# A nanobody against the Pantoea toxin CcdB

Target sequence: MQFDVYSHKNGKKYPYLVEVQSYLIDTPGRLMVAPLALPGEFVGSGELYPEVLVNGSKYRVVTTDIASVPVKALGDKVGDVSQYEAAIKNAIFRLFWGF

Starting nanobody: QVQLVESGGGLVQAGGSLRLSCAASGSIANVISMGWYRQAPGKQRELVAAINRRGIIYYADSVKGRFTLSRDNAKNTVYLQMNSLKPEDTAVYYCNVFDGLDYWGQGTQVTVSS

Structure prediction before any mutation:
Amino acid sequence: MQFDVYSHKNGKKYPYLVEVQSYLIDTPGRLMVAPLALPGEFVGSGELYPEVLVNGSKYRVVTTDIASVPVKALGDKVGDVSQYEAAIKNAIFRLFWGF
Amino acid sequence: QVQLVESGGGLVQAGGSLRLSCAASGSIANVISMGWYRQAPGKQRELVAAINRRGIIYYADSVKGRFTLSRDNAKNTVYLQMNSLKPEDTAVYYCNVFDGLDYWGQGTQVTVSS
Repeated sequence: MQFDVYSHKNGKKYPYLVEVQSYLIDTPGRLMVAPLALPGEFVGSGELYPEVLVNGSKYRVVTTDIASVPVKALGDKVGDVSQYEAAIKNAIFRLFWGF
Repeated sequence: QVQLVESGGGLVQAGGSLRLSCAASGSIANVISMGWYRQAPGKQRELVAAINRRGIIYYADSVKGRFTLSRDNAKNTVYLQMNSLKPEDTAVYYCNVFDGLDYWGQGTQVTVSS
């Protein structure tokens, strides 16, 4: 489901991935995701890189690294960031439309 | 670094108008966008209006038709004309400049009484 958070099976740099793709759009075998970074391990800030809480810990959505990943690369669901939908949509809007 | 000087906030009755201004100075050659965010008590900060380097203007749905953003490029200043103000427009309004990093004004209080 959109805004679900998954562990990344082989990801060392970013431990978690957030699903940014609408569930209405089917892409067999692949999913559009944005990585989540610990604030101290990522230099990006501001509205382009929204802060979210996952199980009480702060992360930044690495909007500039949105990418397609194989569904098989996703681990377990570890959380949900749907309460941050507006901030994440604004960050995507900013990236793709230059605001 | 970018410096921002905001002005124009205050108290106004519903249906009234205010005009906010924000002048940017310093290292502004690479500015991508300028605009206004607002934050009401207990709410997350939201984008109200912004203009980008191409001159394209965005408005939040809640303010379309009532607010007008304009830019004086020679002075690196943006203005937010706020008409038909409603109590739900009450917030601290922050000027924002984005060049890959976000720069924020100190914020100006806008209070709309019923």

The site on CcdB joined a helix bearing Phe93, Arg94 and Trp97, the chain's last residues, Gly98 and Phe99, and a loop bearing Glu47 and Leu48. The nanobody began by surrounding target Phe99 with residues from all three complementarity-determining regions (CDRs), while its Tyr37, Asn96 and Asp102 made polar contacts with target Arg94. Numbering runs sequentially along each chain rather than following an antibody scheme, and all substitutions are in the binder. The structures and outcomes were computed, and only experiments could confirm them.

Step 1. S33N scored far below the starting design. Binder Ser33, in CDR1, had rested against target Phe99 and hydrogen-bonded to its backbone. The variant could not be placed reliably on the target. Asparagine can also form hydrogen bonds, but its larger amide may not have fitted where a hydroxyl did.

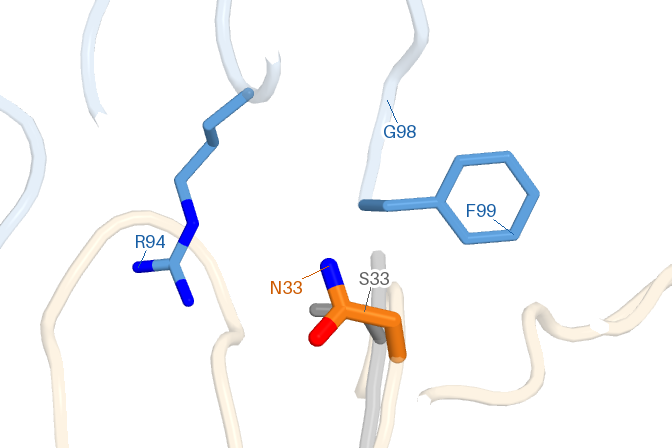
S33N near target Arg94, Gly98 and Phe99, with the old side chain gray, the new one orange and target residues blue. Here and below, any dashes link polar atoms that lie close in one sampled model; only those that persist from model to model count as bonds in the text.

Step 2. S33N+F98R also fell far below the start. Binder Phe98, in CDR3, had lain against target Leu48, Arg94 and Phe99, and no dependable model showed what replaced these contacts. Arginine might be repelled by Arg94, but S33N alone had already been enough for a large loss.

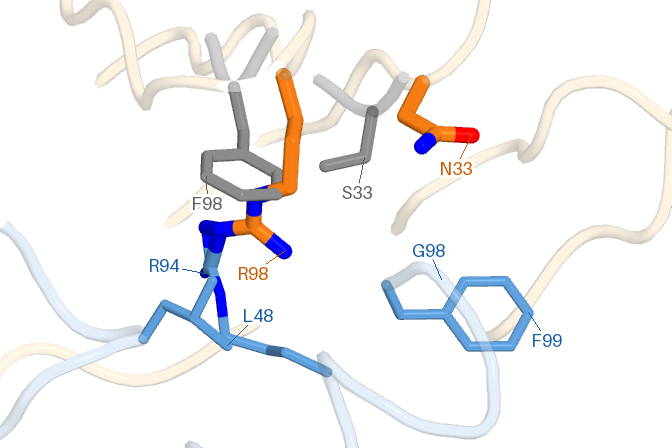
F98R and S33N near target Leu48, Arg94, Gly98 and Phe99.

Step 3. Y58W+N96S scored below the start, with an uncertain binding mode. Binder Tyr58, in CDR2, had touched target Phe93 and Phe99, while Asn96, in CDR3, had hydrogen-bonded to target Arg94. Tryptophan may have been awkward to accommodate, or serine too short to reach its partner.

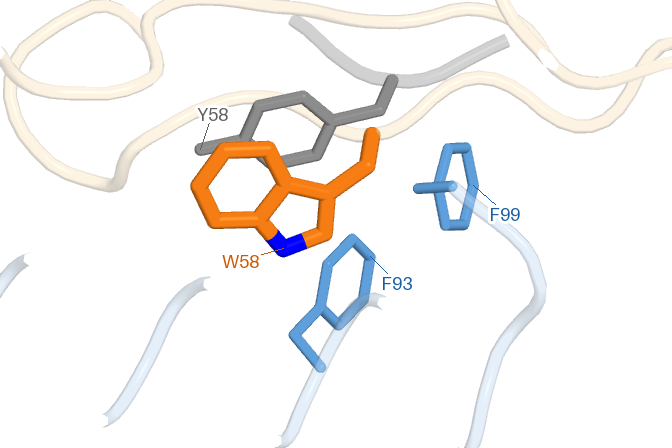
Y58W beside target Phe93 and Phe99.

Step 4. With Y58L+F98K, the design scored far below the start and had no trustworthy placement. Both aromatic rings that had met target Phe99 were gone. Lysine also brought a positive charge to a largely hydrophobic patch beside target Arg94, a plausible liability, although its effect was not isolated.

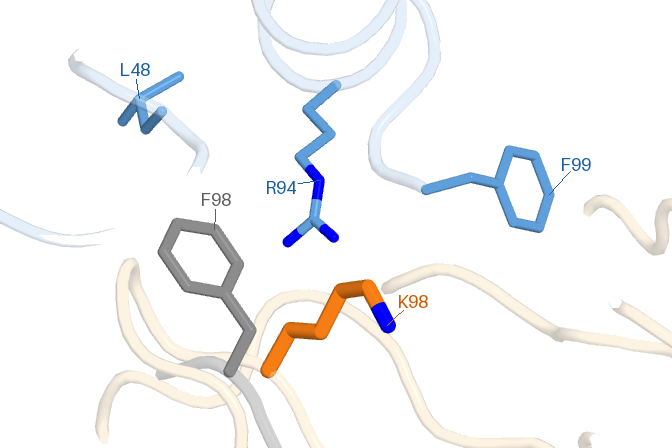
F98K near target Leu48, Arg94 and Phe99.

Step 5. F98W+D102K came out far below the start, again without a credible complex. Binder Asp102, in CDR3, had formed a salt bridge with target Arg94 and a hydrogen bond to the backbone of target Glu47. Lysine reversed that charge, which could explain the loss, though the larger ring at position 98 arrived with it.

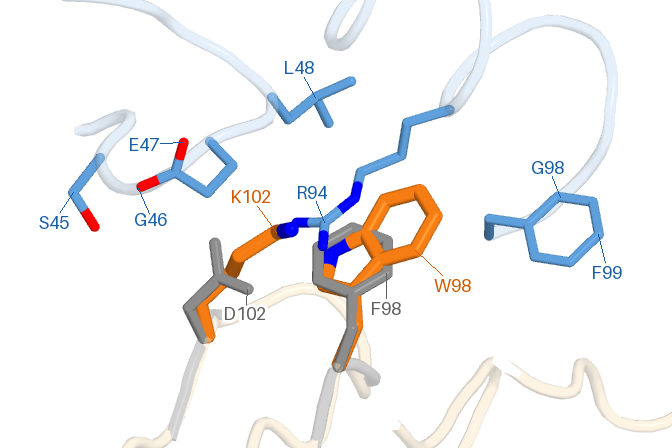
D102K and F98W, laid onto the earlier design's pose, near target Glu47, Leu48, Arg94 and Phe99.

Step 6. S33A+D102S scored below the start, and its contacts could not be assigned with confidence. Alanine lacked the hydroxyl for bonding to target Phe99, and serine lacked the charge for pairing with target Arg94. Either omission may have mattered.

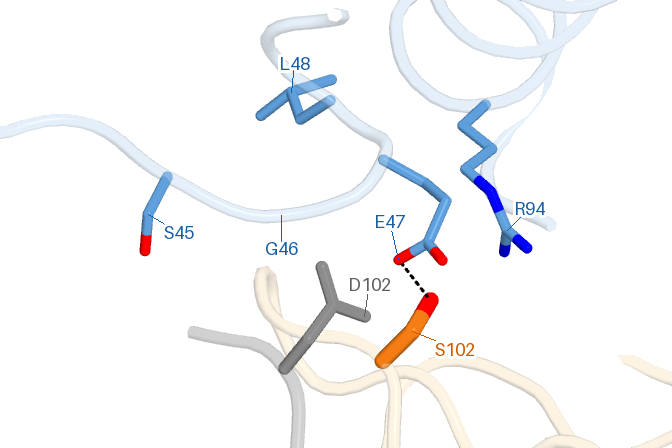
D102S near target Glu47, Leu48 and Arg94.

Step 7. A29S+F98W scored above the start and became the best design so far. Binder position 29, in CDR1, had no persistent target contact before or after. Trp98 kept the phenylalanine's contacts with target Leu48, Arg94 and Phe99 and also reached Gly98. The broader ring was the likelier source of the gain, though neither substitution was tested alone. The result also pointed to D102K as the problem in step 5.

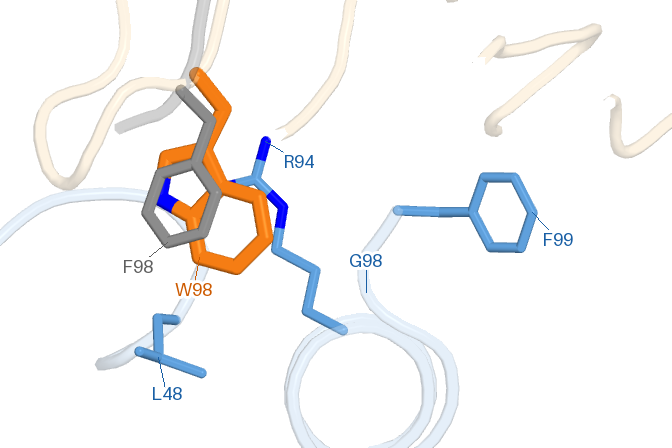
F98W among target Leu48, Arg94, Gly98 and Phe99.

Step 8. I32N scored about level with the step 7 design and was not retained. Both side chains at this CDR1 position only grazed target Gly98, which may explain the indifference to polarity. Elsewhere, binder Gln44 gained a hydrogen bond to the backbone of target Ala86, while Trp98 lost touch with target Leu48.

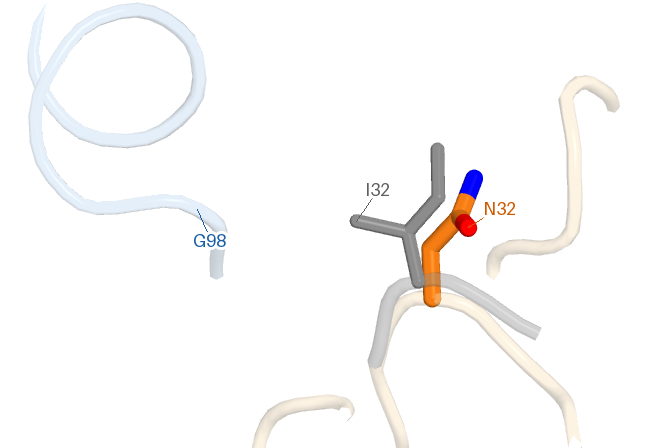
I32N beside target Gly98.

Step 9. N52Q+D102F dropped far below the best design so far and gave no reliable pose. Binder Asn52, in CDR2, had lain against target Phe99, where a longer amide might have been crowded. Phenylalanine at 102 could supply neither the salt bridge to target Arg94 nor a side-chain hydrogen bond to Glu47.

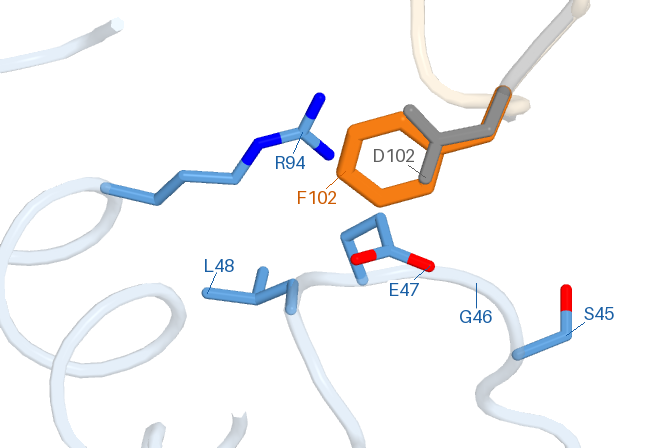
D102F, laid onto the earlier design's pose, near target Glu47, Leu48 and Arg94.

Step 10. Y58A+L101E scored on a par with the best design so far and was set aside. Ala58 still touched target Phe93 and Phe99, suggesting that a ring was dispensable there. In CDR3, Leu101 had brushed target Ser45, whereas glutamate found no regular partner. Other gains and losses may have balanced: binder Asn52, for example, gained a hydrogen bond to the backbone of target Trp97, while Ala50 left target Phe99.

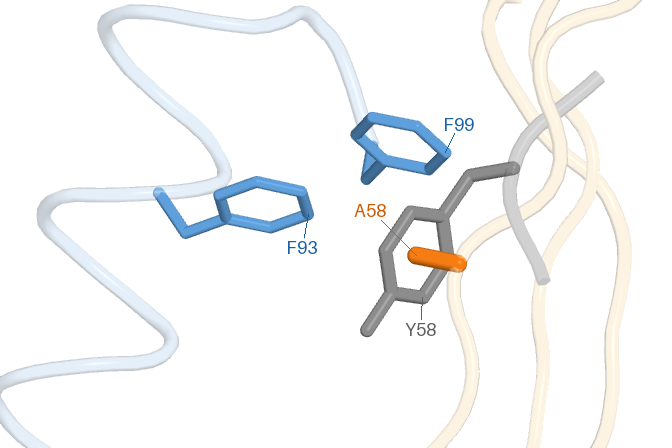
Y58A beside target Phe93 and Phe99.

Step 11. I32A+D102G scored far below the best design so far, leaving the binding mode unresolved. Binder Ile32 had made only marginal contact with target Gly98 and had tolerated asparagine. Suspicion therefore fell on glycine, which removed the carboxylate serving target Arg94 and Glu47 and may have loosened CDR3.

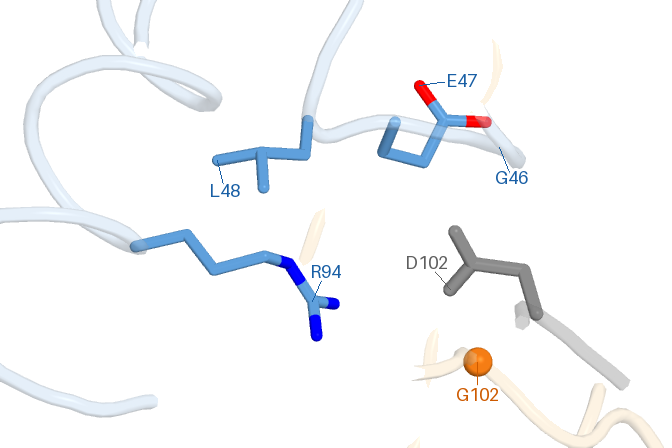
D102G near target Gly46, Glu47, Leu48 and Arg94.

Step 12. I57T+D102Q likewise landed far below the best design so far, with no convincing placement. Binder Ile57, in CDR2, had hardly reached target Phe99. Glutamine at 102 remained polar but could not form a salt bridge with target Arg94, so the missing charge was a plausible cause.

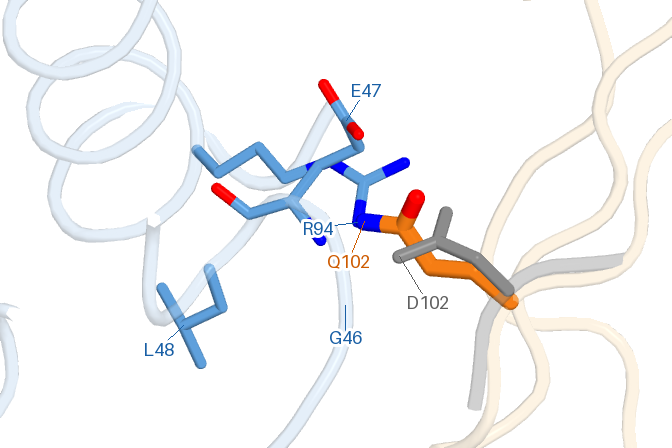
D102Q, laid onto the earlier design's pose, near target Glu47, Leu48 and Arg94.

Step 13. S33R scored far below the best design so far, and the complex could not be modelled dependably. A long, charged side chain had replaced the hydroxyl bonded to the backbone of target Phe99. Together with S33N, this suggested that there was little spare room.

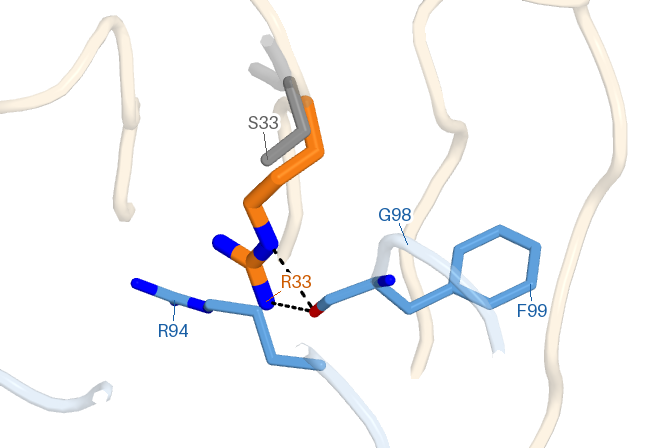
S33R near target Arg94, Gly98 and Phe99.

Step 14. I32P came in below the best design so far. The faint contact with target Gly98 disappeared, neighboring Ser33 lost both its hydrogen bond and its packing with target Phe99, and Trp98 parted from target Leu48. Proline restricts the backbone and probably disturbed the way CDR1 presented the serine.

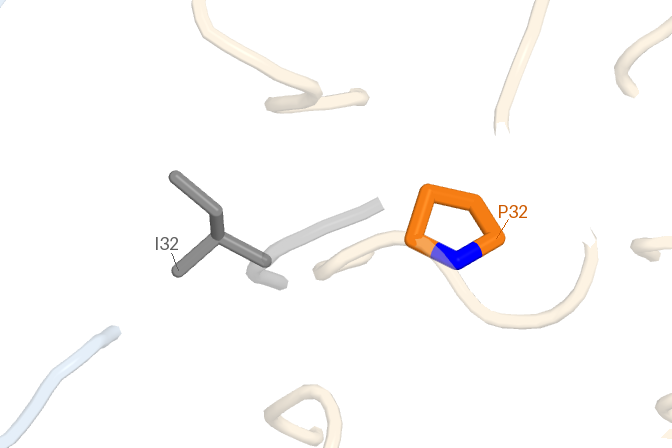
I32P, with the old binder laid onto the new pose and no target residue near enough to be drawn.

Step 15. Y58R scored far above the step 7 design and was carried forward. Arg58 still lay against target Phe93 and Phe99, but also approached the similarly charged Lys89. In the binder framework, Tyr37 gained contact with target Glu47, Gln44 met Tyr84, and Leu47 moved from Phe93 to Asn90. Binder Ala50 lost target Phe99, and Trp98 lost Gly98. Arginine can interact favorably with aromatic rings, which may have outweighed the repulsion. Most of the surrounding changes had also appeared in step 10 without benefit, so they did not explain the gain by themselves.

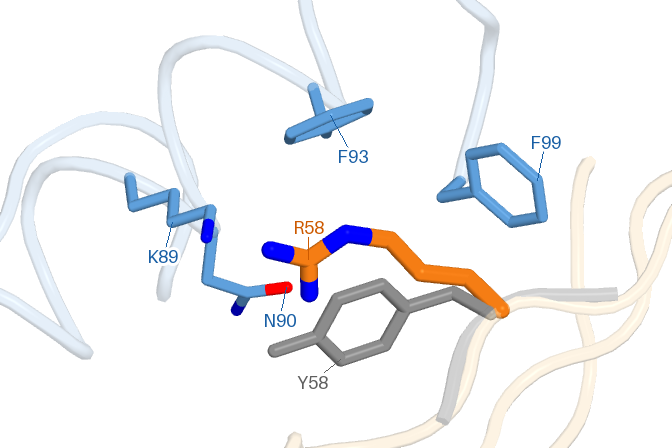
Y58R near target Lys89, Asn90, Phe93 and Phe99, with the old binder laid onto the new pose.

Step 16. R58K+D102E scored far below the new best design, although both charges were conserved. Lys58 still touched target Phe93 and Phe99 and no longer sat close to Lys89. Glu102 kept the bonds to target Arg94 and Glu47 and added contact with Gly46, while Trp98 lost target Leu48. These contacts did little to explain so large a drop. Arginine's flat guanidinium group or aspartate's shorter reach may have mattered.

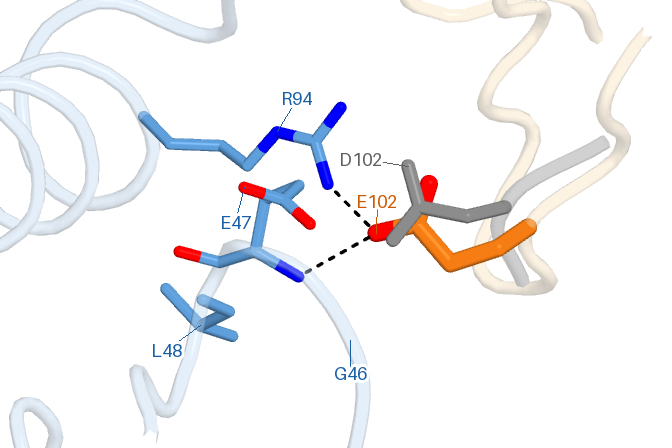
D102E near target Gly46, Glu47, Leu48 and Arg94.

Step 17. N96T fell below the best design so far. Threonine made no lasting target contact, and the hydrogen bonds from both Asn96 and binder Tyr37 to target Arg94 vanished. Arg58 also moved away from target Lys89. The asparagine amide apparently helped organize the polar partners of Arg94 in a way that threonine could not.

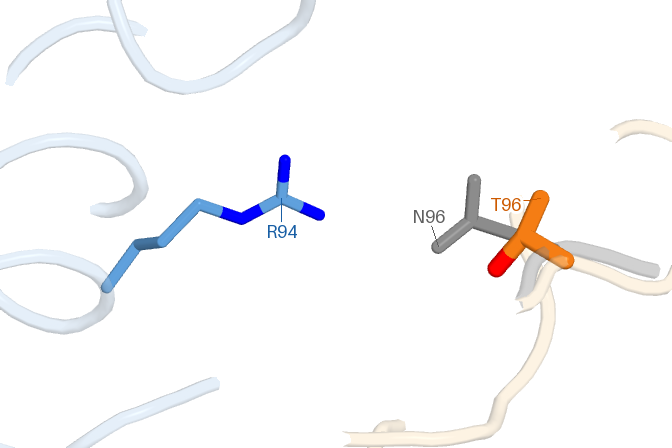
N96T beside target Arg94.

Step 18. N52R+N96F scored far below the best design so far. Arg52 preserved the hydrogen bond to the backbone of target Trp97 and the contact with Phe99. Phe96 gave up the hydrogen bond to target Arg94 and only skimmed Arg94 and Phe99. The binder shifted, separating Trp98 from target Leu48 and Arg58 from Lys89. The lost bond echoed step 17, but either bulky replacement could have contributed.

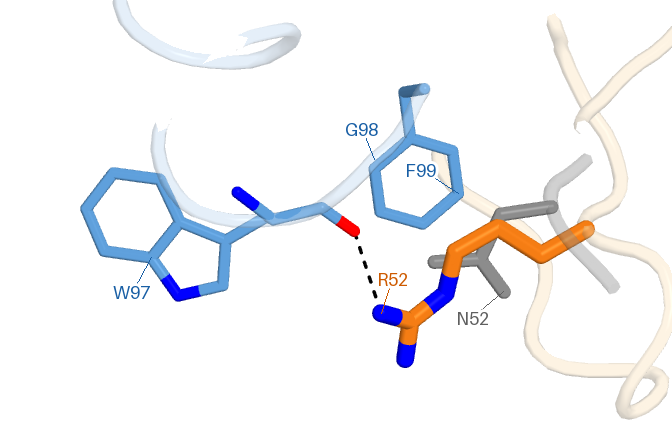
N52R near target Trp97, Gly98 and Phe99.

Step 19. I32Y+I56D scored above the best design so far and was kept. Tyr32 touched target Gly98 more lightly than isoleucine had, while Asp56, in CDR2, retained the contact with target Phe99. The contacts offered no clear explanation, and neither substitution could be credited alone.

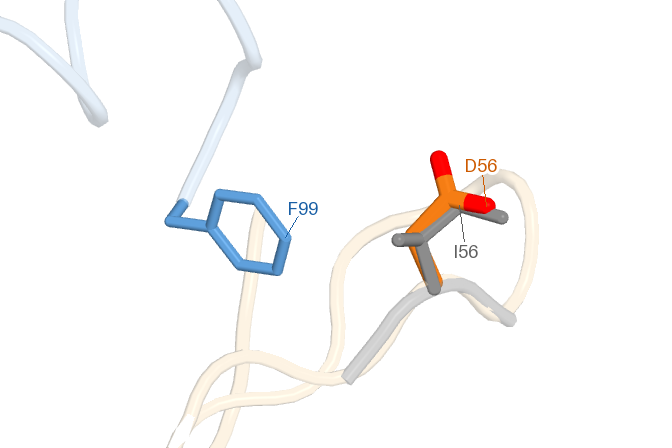
I56D beside target Phe99.

The best design overall carried A29S+I32Y+I56D+Y58R+F98W. It scored far above the start, and its interface was predicted with confidence.

Final nanobody: QVQLVESGGGLVQAGGSLRLSCAASGSISNVYSMGWYRQAPGKQRELVAAINRRGDIRYADSVKGRFTLSRDNAKNTVYLQMNSLKPEDTAVYYCNVWDGLDYWGQGTQVTVSS

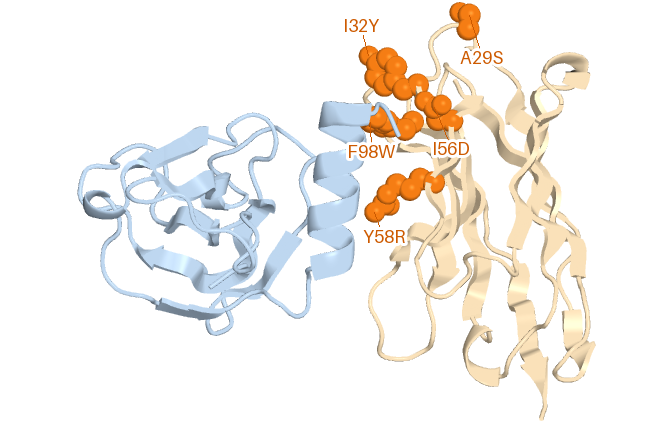
The final complex, with the target pale blue, the binder pale orange and side chains that differ from the start as orange spheres.

The predictions favored a binder that enclosed target Phe99 and gave target Arg94 well-placed polar partners. Around Phe99, they favored a small hydroxyl at binder position 33, a broad aromatic ring at 98 and arginine at 58, which gave the clearest gain from a single substitution. Asn52 bonded to the backbone of target Trp97. Around Arg94, the preferred arrangement was aspartate at 102, asparagine at 96 and tyrosine at 37, while framework Arg45 and Trp104 engaged target Glu47. Positions 32 and 56 accepted quite different side chains. The changes to avoid were larger residues at 33, proline at 32 and loss of the amide at 96. Every design that replaced Asp102 or put a positive charge at 98 also scored lower, although each carried a second substitution.